Editing a minibinder against immunity protein Imm1

Our target was the immunity protein Imm1 from Bacteroidota, possibly a single domain of it: MIGAQFLIEDFKSDSNINDYKPYFLDYEANINEYSNSGYFEYKNEEGGDITLFFVAVNGKFSLRYDDNIPNSSSEPSYYSIGNPDSINQIIDAGDENMIPLGSLLDADTAWLVINEFFEHPKQKSTSIKWVNAEQLDWDGVE

The starting design was a minibinder of 87 residues: MTIEEARRYLERVRENGIRRIREHPDLSEKEKRILIKALRRVLRFLRGKLEILKPKSPEELLKYIIFKVRLQLPGEAYRTLKSIVEQ

A model of the two together, with the target as the first chain:
């Protein structure tokens, strides 16, 4: 069961992935004036959660996978890598949502990763490469 | 809660949060800059969206703050700022 905080809509604890497909695959027809971000969330029955954040920029999508299931010493977070050459360039994606420019995926790739999250939330997607978010340089960001 | 109450709440979070970050015994100066900038971005965004979000309680507004902090900061930085804001 996957929860969704989709844009400015109320949180939905048992979300239907098909409700979100137009936003990702037909972005221009579904642009939201008030928000470009949200998340999908898996609550682990034995404690913790796993969250997939998204931020939209002009029909591309930055994804971040946060694994918060208690099993070790850290709470790792990973950004998608679409373009490794710009992964260290942090930009304002709108609404002061700061993301790595190189984290932006094309729509089809982002949608594939989102589908994988709904099917297997405990397994970080192997369809793309990821970078540990804490290894990026956030210090120059305003 | 009213929009004005929400604005005052956000201002209290900003003032207290910045102070707590600056006084934090275990953060480097680089870490402090990152957290202060992130906190300012989160609170500016939320202040500008209060009429759309219409938070009904301080608890609901705090949830929005924590969500946006988490979006801004991954990993340990997120946990640190979350702890500071929740004080």
């Amino acid at each position: 069961m996957i929860g969704a905080q989709f844009l400015i809509e109320d949180f939905k604890s048992d979300s239907n992935i098909n409700d979100y497909k137009p936003y990702f695959l037909d972005y221009e027809a579904n642009i939201n004036e008030y928000s470009n971000s949200g998340y999908f969330e898996y609550k682990n029955e034995e404690g913790g959660d796993i969250t997939l954040f998204f931020v939209a920029v002009n029909g591309k999508f930055s994804l971040r996978y946060d694994d918060n299931i208690p099993n070790s010493s850290s709470e790792p977070s990973y950004y998608s890598i679409g373009n490794p050459d710009s992964i260290n360039q942090i930009i304002d994606a709108g609404d002061e949502n700061m993301i790595p420019l190189g984290s932006l995926l094309d729509a089809d790739t982002a949608w594939l990763v989102i589908n994988e999250f709904f099917e297997h939330p405990k397994q970080k997607s192997t369809s793309i490469k990821w970078v540990n978010a804490e290894q990026l340089d956030w210090d120059g960001v305003e | 809660m009213t929009i004005e109450e929400a604005r005052r709440y956000l201002e209290r979070v900003r003032e207290n949060g910045i102070r707590r970050i600056r006084e934090h015994p275990d953060l480097s100066e680089k870490e402090k800059r990152i957290l202060i900038k992130a906190l300012r971005r989160v609170l500016r965004f939320l202040r500008g969206k209060l009429e759309i979000l219409k938070p009904k309680s301080p608890e609901e507004l705090l949830k929005y703050i924590i969500f946006k902090v988490r979006l801004q900061l991954p990993g340990e930085a997120y946990r640190t700022l979350k702890s500071i804001v929740e004080q």

The site combined strand residues of the target, including Y39, F53 and R64, with loops rich in acids, notably D95, E96 and the stretch from D137 to E142. The binder's second helix lay along those acidic loops, and its third helix crossed the strands. All the structures and binding effects here were computed, and it would take experiments to confirm them.

Every edit was made in the binder, and each candidate was compared with the best design up to that point, which we will call the reference.

We began with K68R and E76D together, and the predicted change in binding was essentially nil. In the third helix, K68 had hydrogen bonded to the target's N97, whereas arginine reached the backbone of its D95. In the fourth helix, position 76 gave up a backbone hydrogen bond to the target's E134 and left a like charge close to it. Both edits may have been harmless, or they may have offset each other. Neither was kept.

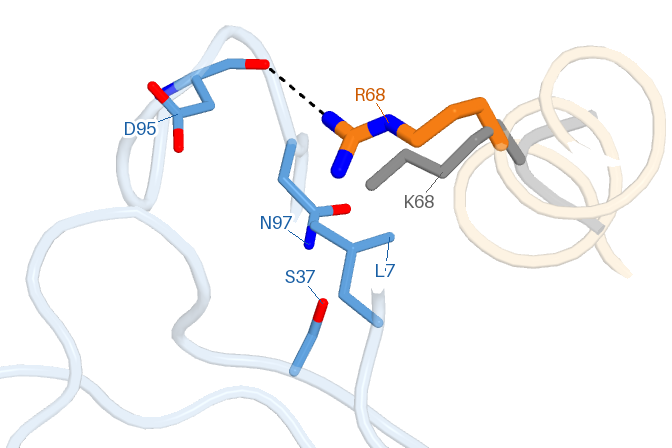
Close-up of K68R, with the old side chain in gray, the new one in orange and the target's L7, S37, D95 and N97 in blue. Here and below, any dashes link polar atoms that lie close in one sampled model; only those that persist from model to model count as bonds in the text.

When the binder took on L71D, its predicted engagement with the target was impaired. This leucine in the third helix had rested against the target's F53, while its backbone hydrogen bonded to the target's R64. With aspartate, the complex could not be modelled with confidence, so there were no new contacts to read. A short, charged side chain was probably a poor partner for that aromatic surface, and the leucine stayed.

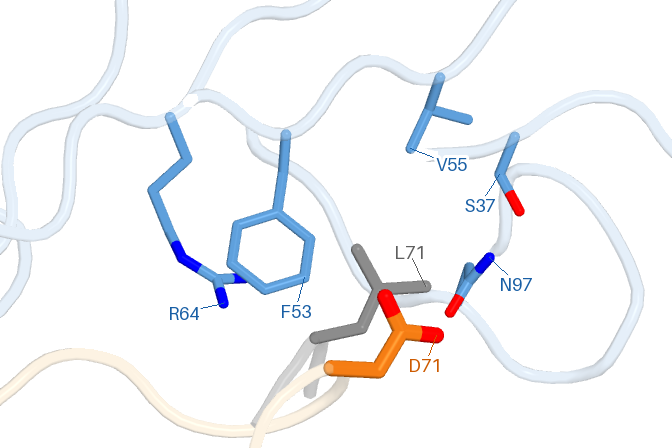
Close-up of L71D, with the target's S37, F53, V55, R64 and N97.

For K37N, predicted binding strength came out higher than for the reference. The lysine, in the second helix, had hydrogen bonded to the backbone of the target's D139 and leaned on E142. Asparagine bonded to the backbone of V141 instead and nestled against both V141 and E142. Elsewhere, the binder's R41 and Q72 gained hydrogen bonds to the target's V141 backbone and N97, respectively, while its E76 lost the bond to E134. A compact amide seemed to fit this loop better than a long cation, acidic though the loop was. This candidate became the reference.

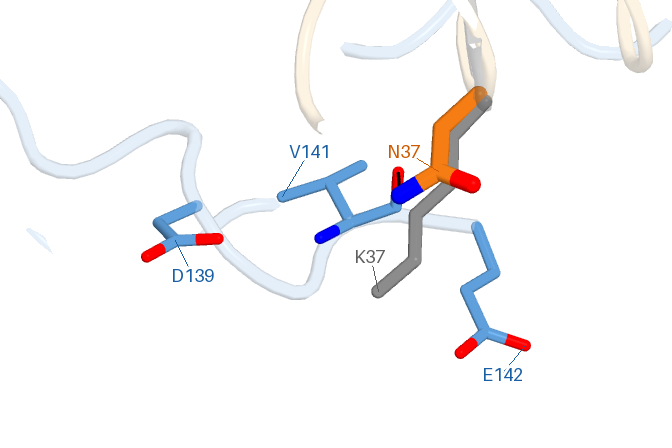
Close-up of K37N, with the target's D139, V141 and E142.

The R33F variant was predicted to bind less tightly than the reference. One helical turn before position 37, the arginine had formed a salt bridge with the target's D139, and phenylalanine merely lay against G140. The binder's K30 picked up a bridge to D139, but its I34 lost touch with that residue. Here the charge pair apparently mattered more than a ring could make up for, and R33 remained.

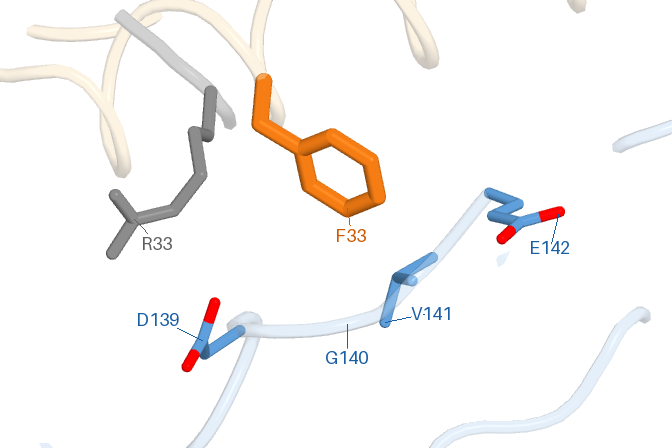
Close-up of R33F, with the target's D139, G140, V141 and E142.

Following L53F and E76R, made together, the binder was expected to bind more strongly. At the end of the second helix, the leucine had touched the target's I8, and the new phenylalanine met its Y34. Position 76 had no lasting target contact before or after, and the binder's G75 lost a backbone hydrogen bond to the target's S77. Better aromatic packing was plausible, as was a benefit from reversing a charge near an acidic target, but we could not credit either edit alone. Both went into the reference.

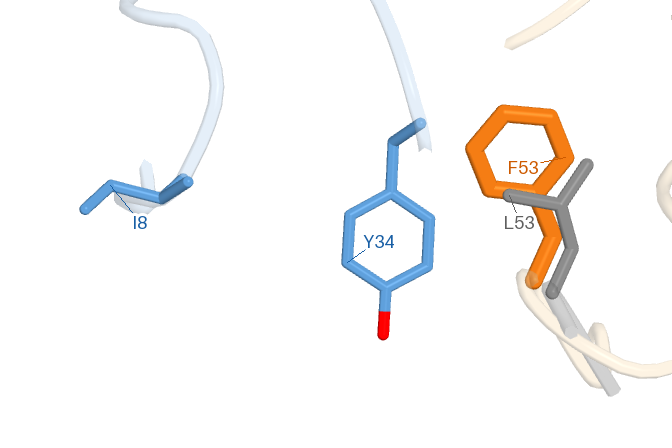
Close-up of L53F, with the target's I8 and Y34.

For F45A, the computed effect on binding was negligible. This second-helix phenylalanine had covered the target's D95 and E96, and alanine reached only D95. The binder's K49 and K68 both formed salt bridges with D95, although K68 gave up its hydrogen bonds to the target's D95 backbone and N97. The new charge pairs may have compensated for the missing ring. With nothing gained, the reference kept F45.

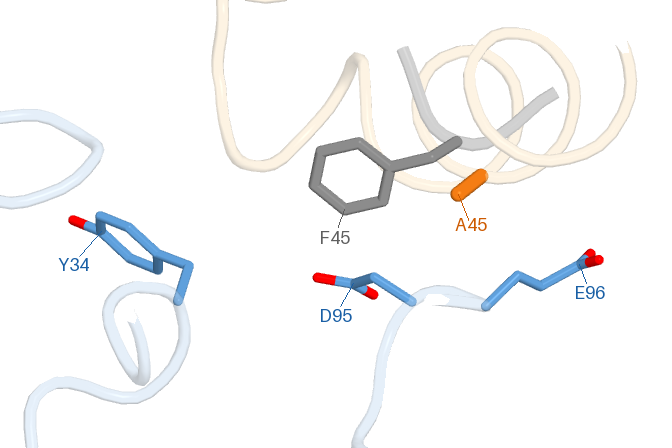
Close-up of F45A, with the target's Y34, D95 and E96.

With R76L, engagement with the target looked likely to be preserved. The arginine had held no steady contact, and leucine only grazed the target's E75, while the binder's R44 gained a hydrogen bond to the target's E142 backbone. This suggested that a positive charge at 76 was dispensable, though it left open whether removing the original glutamate had helped. R76 stayed.

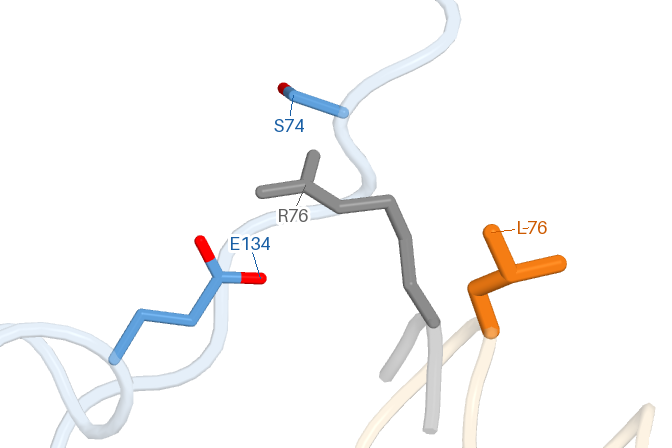
Close-up of R76L, with the target's S74 and E134.

Modelled binding strength for L71M rose above that of the reference. By now the leucine sat against the target's S37 and F53. Methionine kept both contacts, along with the backbone hydrogen bond to the target's R64, and also reached its G38. Glycine leaves room at a strand surface, and a slender, flexible, nonpolar side chain may have filled that room better than a branched one. We carried M71 forward.

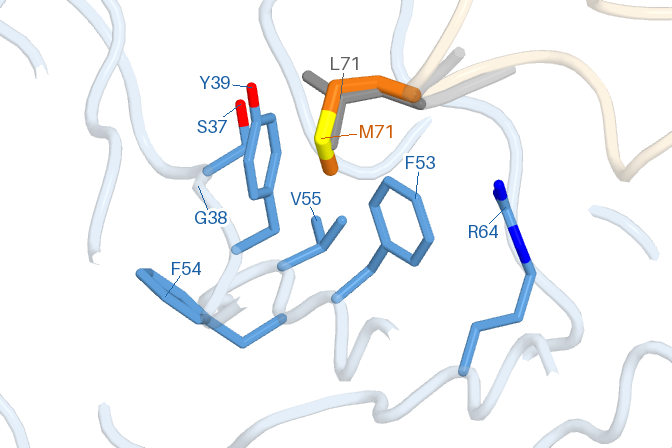
Close-up of L71M, with the target's S37, G38, Y39, F53, F54, V55 and R64.

The R40N variant was predicted to bind about as tightly as the reference. Although it belonged to the second helix, position 40 made no sustained contact with the target as either residue. That would explain why losing its charge mattered so little. The edit was not adopted.

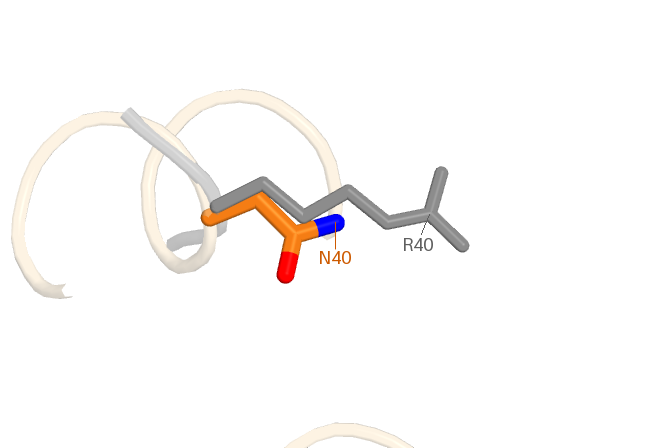
Close-up of R40N, with no target residue near enough to be drawn.

After Y64R, the binder was expected to bind more weakly. The tyrosine, in the third helix, had packed against the target's L7, and arginine found no stable partner. The binder's F67 also lost contact with the target's F6 and G38, and its R70 lost a hydrogen bond to the target's Y39. A new salt bridge from the binder's K30 to the target's D137 evidently did not make up for this. A charge beside the nonpolar L7 may have unsettled this part of the helix, and Y64 was retained.

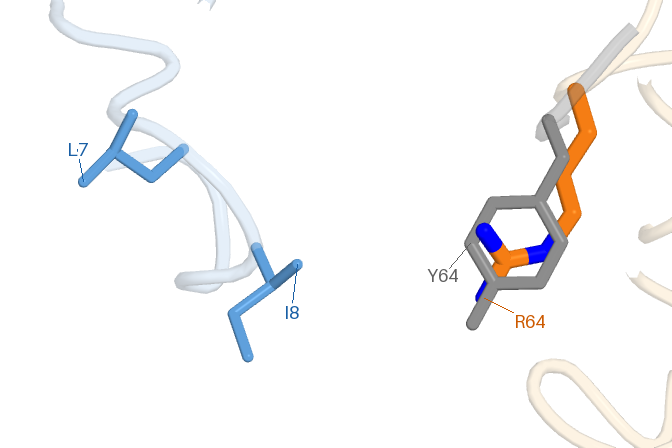
Close-up of Y64R, with the target's L7 and I8.

For K54S, the predicted change in binding amounted to little or nothing. This position, in the loop after the second helix, had no persistent target contact with either side chain. The binder's R44 gained a hydrogen bond to the target's E142 backbone, to no evident benefit, and the reference stood.

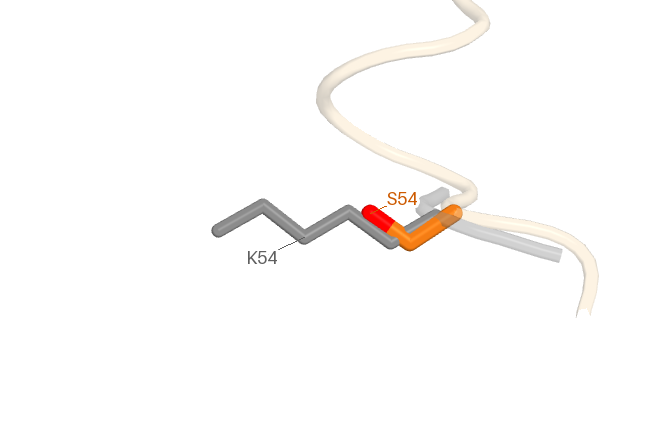
Close-up of K54S, with no target residue within drawing range.

Once the binder carried M71Y, its modelled engagement with the target suffered. Tyrosine kept all of methionine's contacts and added the target's Y39, and the binder's R76 and R79 gained contacts with the target's E134 and E75, respectively. However, the binder's F45 came away from the target's L7, and the binder's F53, which by then lay on L7 and I8, lost both. The rigid ring may have been too bulky, gaining local contact while displacing packing elsewhere. Methionine stayed.

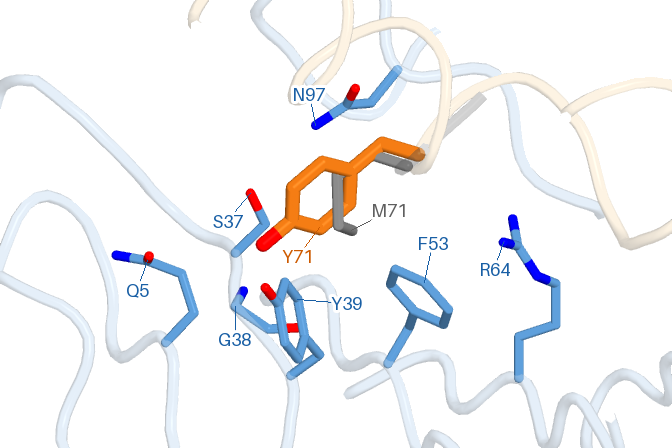
Close-up of M71Y, with the target's Q5, S37, G38, Y39, F53, R64 and N97.

Predicted binding strength for Y64I was about level with the reference. Isoleucine only brushed the target's L7, where tyrosine had packed against it. Set beside the arginine result, this suggested that the position needed an uncharged, largely nonpolar side chain more than it needed a ring. The reference kept its tyrosine.

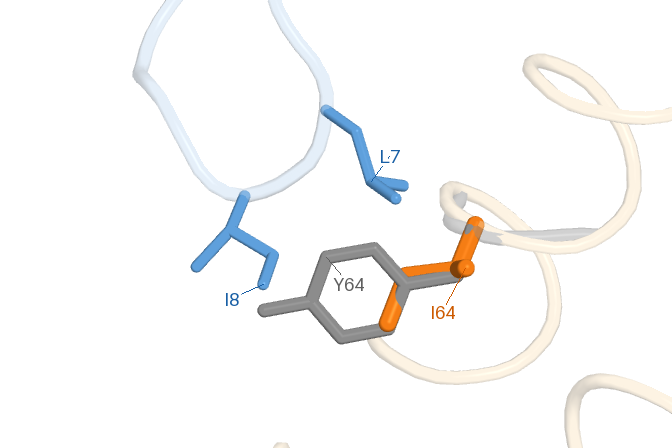
Close-up of Y64I, with the target's L7 and I8.

The A38V variant was computed to bind more tightly than the reference. Neither alanine nor valine at this second-helix position made a steady contact with the target, so the contacts did not explain the gain. Valine might have firmed up the binder's own packing, but that was only a guess. This candidate became the reference.

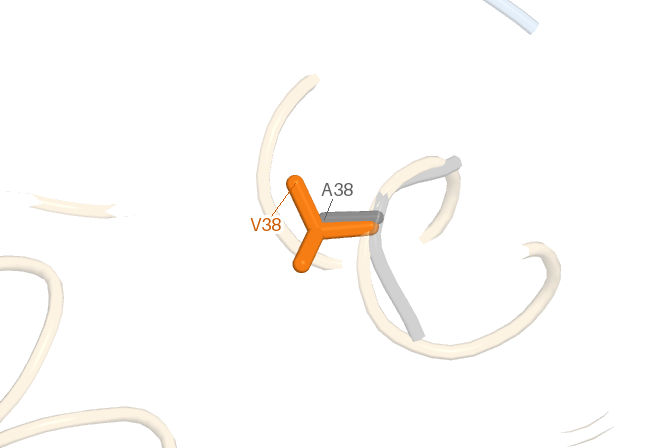
Close-up of A38V, with no target residue close enough to appear.

Following L73M, the binder was predicted to hold the target more weakly. In the loop after the third helix, both residues made the same backbone hydrogen bond to the target's R64. The only contact lost was a remote one, between the binder's I52 and the target's Y34. Leucine may have supported the binder's shape better, though the contacts gave no clear cause. L73 remained.

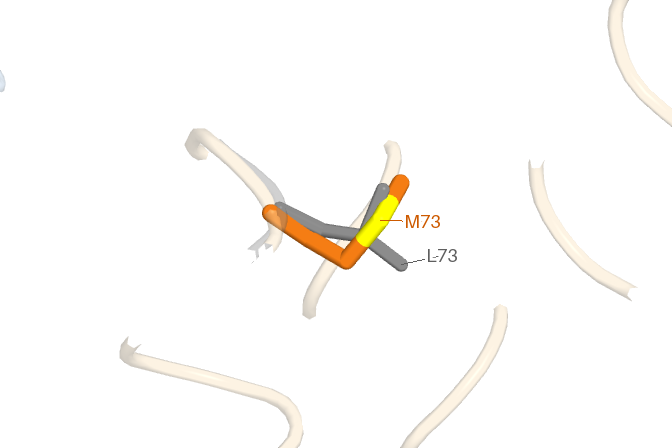
Close-up of L73M, with no target residue near enough to be shown.

For R41Y, the computed change in binding was a large decrease. From the second helix, the arginine had lain across the target's E96, M98 and E142 and hydrogen bonded to the backbone of V141. Tyrosine still touched both glutamates, but it lost M98 and shifted the hydrogen bond to the E142 backbone. The binder's K30 and I34 also lost their packing on the target's D139, and I34 lost W138 too. A long cation between two acidic loops probably helped seat this stretch of helix, and R41 was kept.

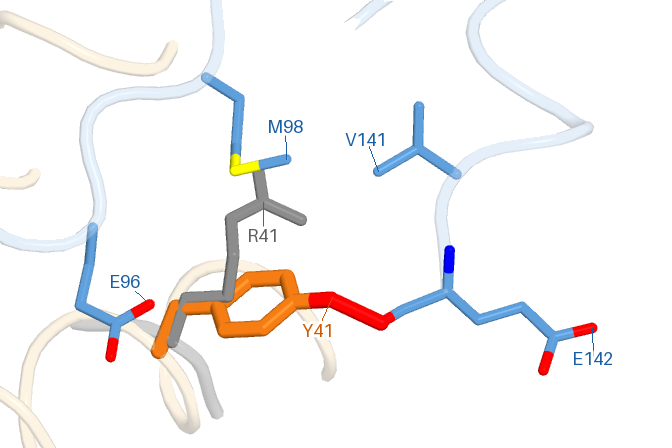
Close-up of R41Y, with the target's E96, M98, V141 and E142.

With R70Q, engagement with the target was expected to weaken. This third-helix arginine had formed salt bridges with the target's E41 and D49, hydrogen bonded to its Y39 and T51, and packed against its Y39 and F53. Glutamine retained only the contact with the target's F53 and the backbone bond to its R64. Shorter and neutral, it apparently could not sustain that polar network, so R70 stayed.

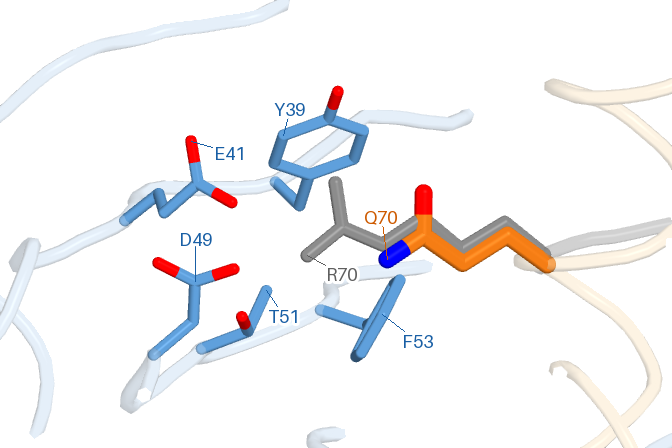
Close-up of R70Q, with the target's Y39, E41, D49, T51 and F53.

The best design overall therefore carried K37N, A38V, L53F, L71M and E76R. It was predicted to bind far better than the starting design, with a confidently modelled interface: MTIEEARRYLERVRENGIRRIREHPDLSEKEKRILINVLRRVLRFLRGKLEIFKPKSPEELLKYIIFKVRMQLPGRAYRTLKSIVEQ

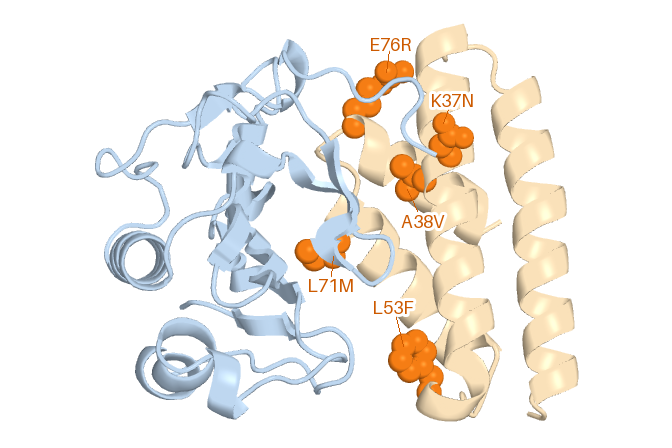
The whole final complex, with the target in pale blue, the binder in pale orange and the side chains that differ from the start as orange spheres.

So what did this target want from a binder? Along its acidic loops, the predictions favored arginine at binder position 41, between the target's E96 and E142, arginine at 33 to pair with its D139, and a compact amide at 37 against its V141 backbone. On the strands, they favored arginine at binder position 70, facing the target's E41 and D49, and a flexible nonpolar methionine at 71, over its S37, G38 and F53.

Around the target's L7, they favored nonpolar packing, supplied in the best design by the binder's F45, F53 and F67, although F45 could be spared, F53 was introduced only as half of a pair and F67 was never varied. They also preferred tyrosine or isoleucine at binder position 64 and, for less obvious reasons, valine at 38 and leucine at 73, while tolerating the changes tried at 40, 54 and 76. They argued against aromatic rings in place of the binder's R33 or R41, glutamine in place of its R70, an acid or a bulky ring at 71, and a positive charge at 64.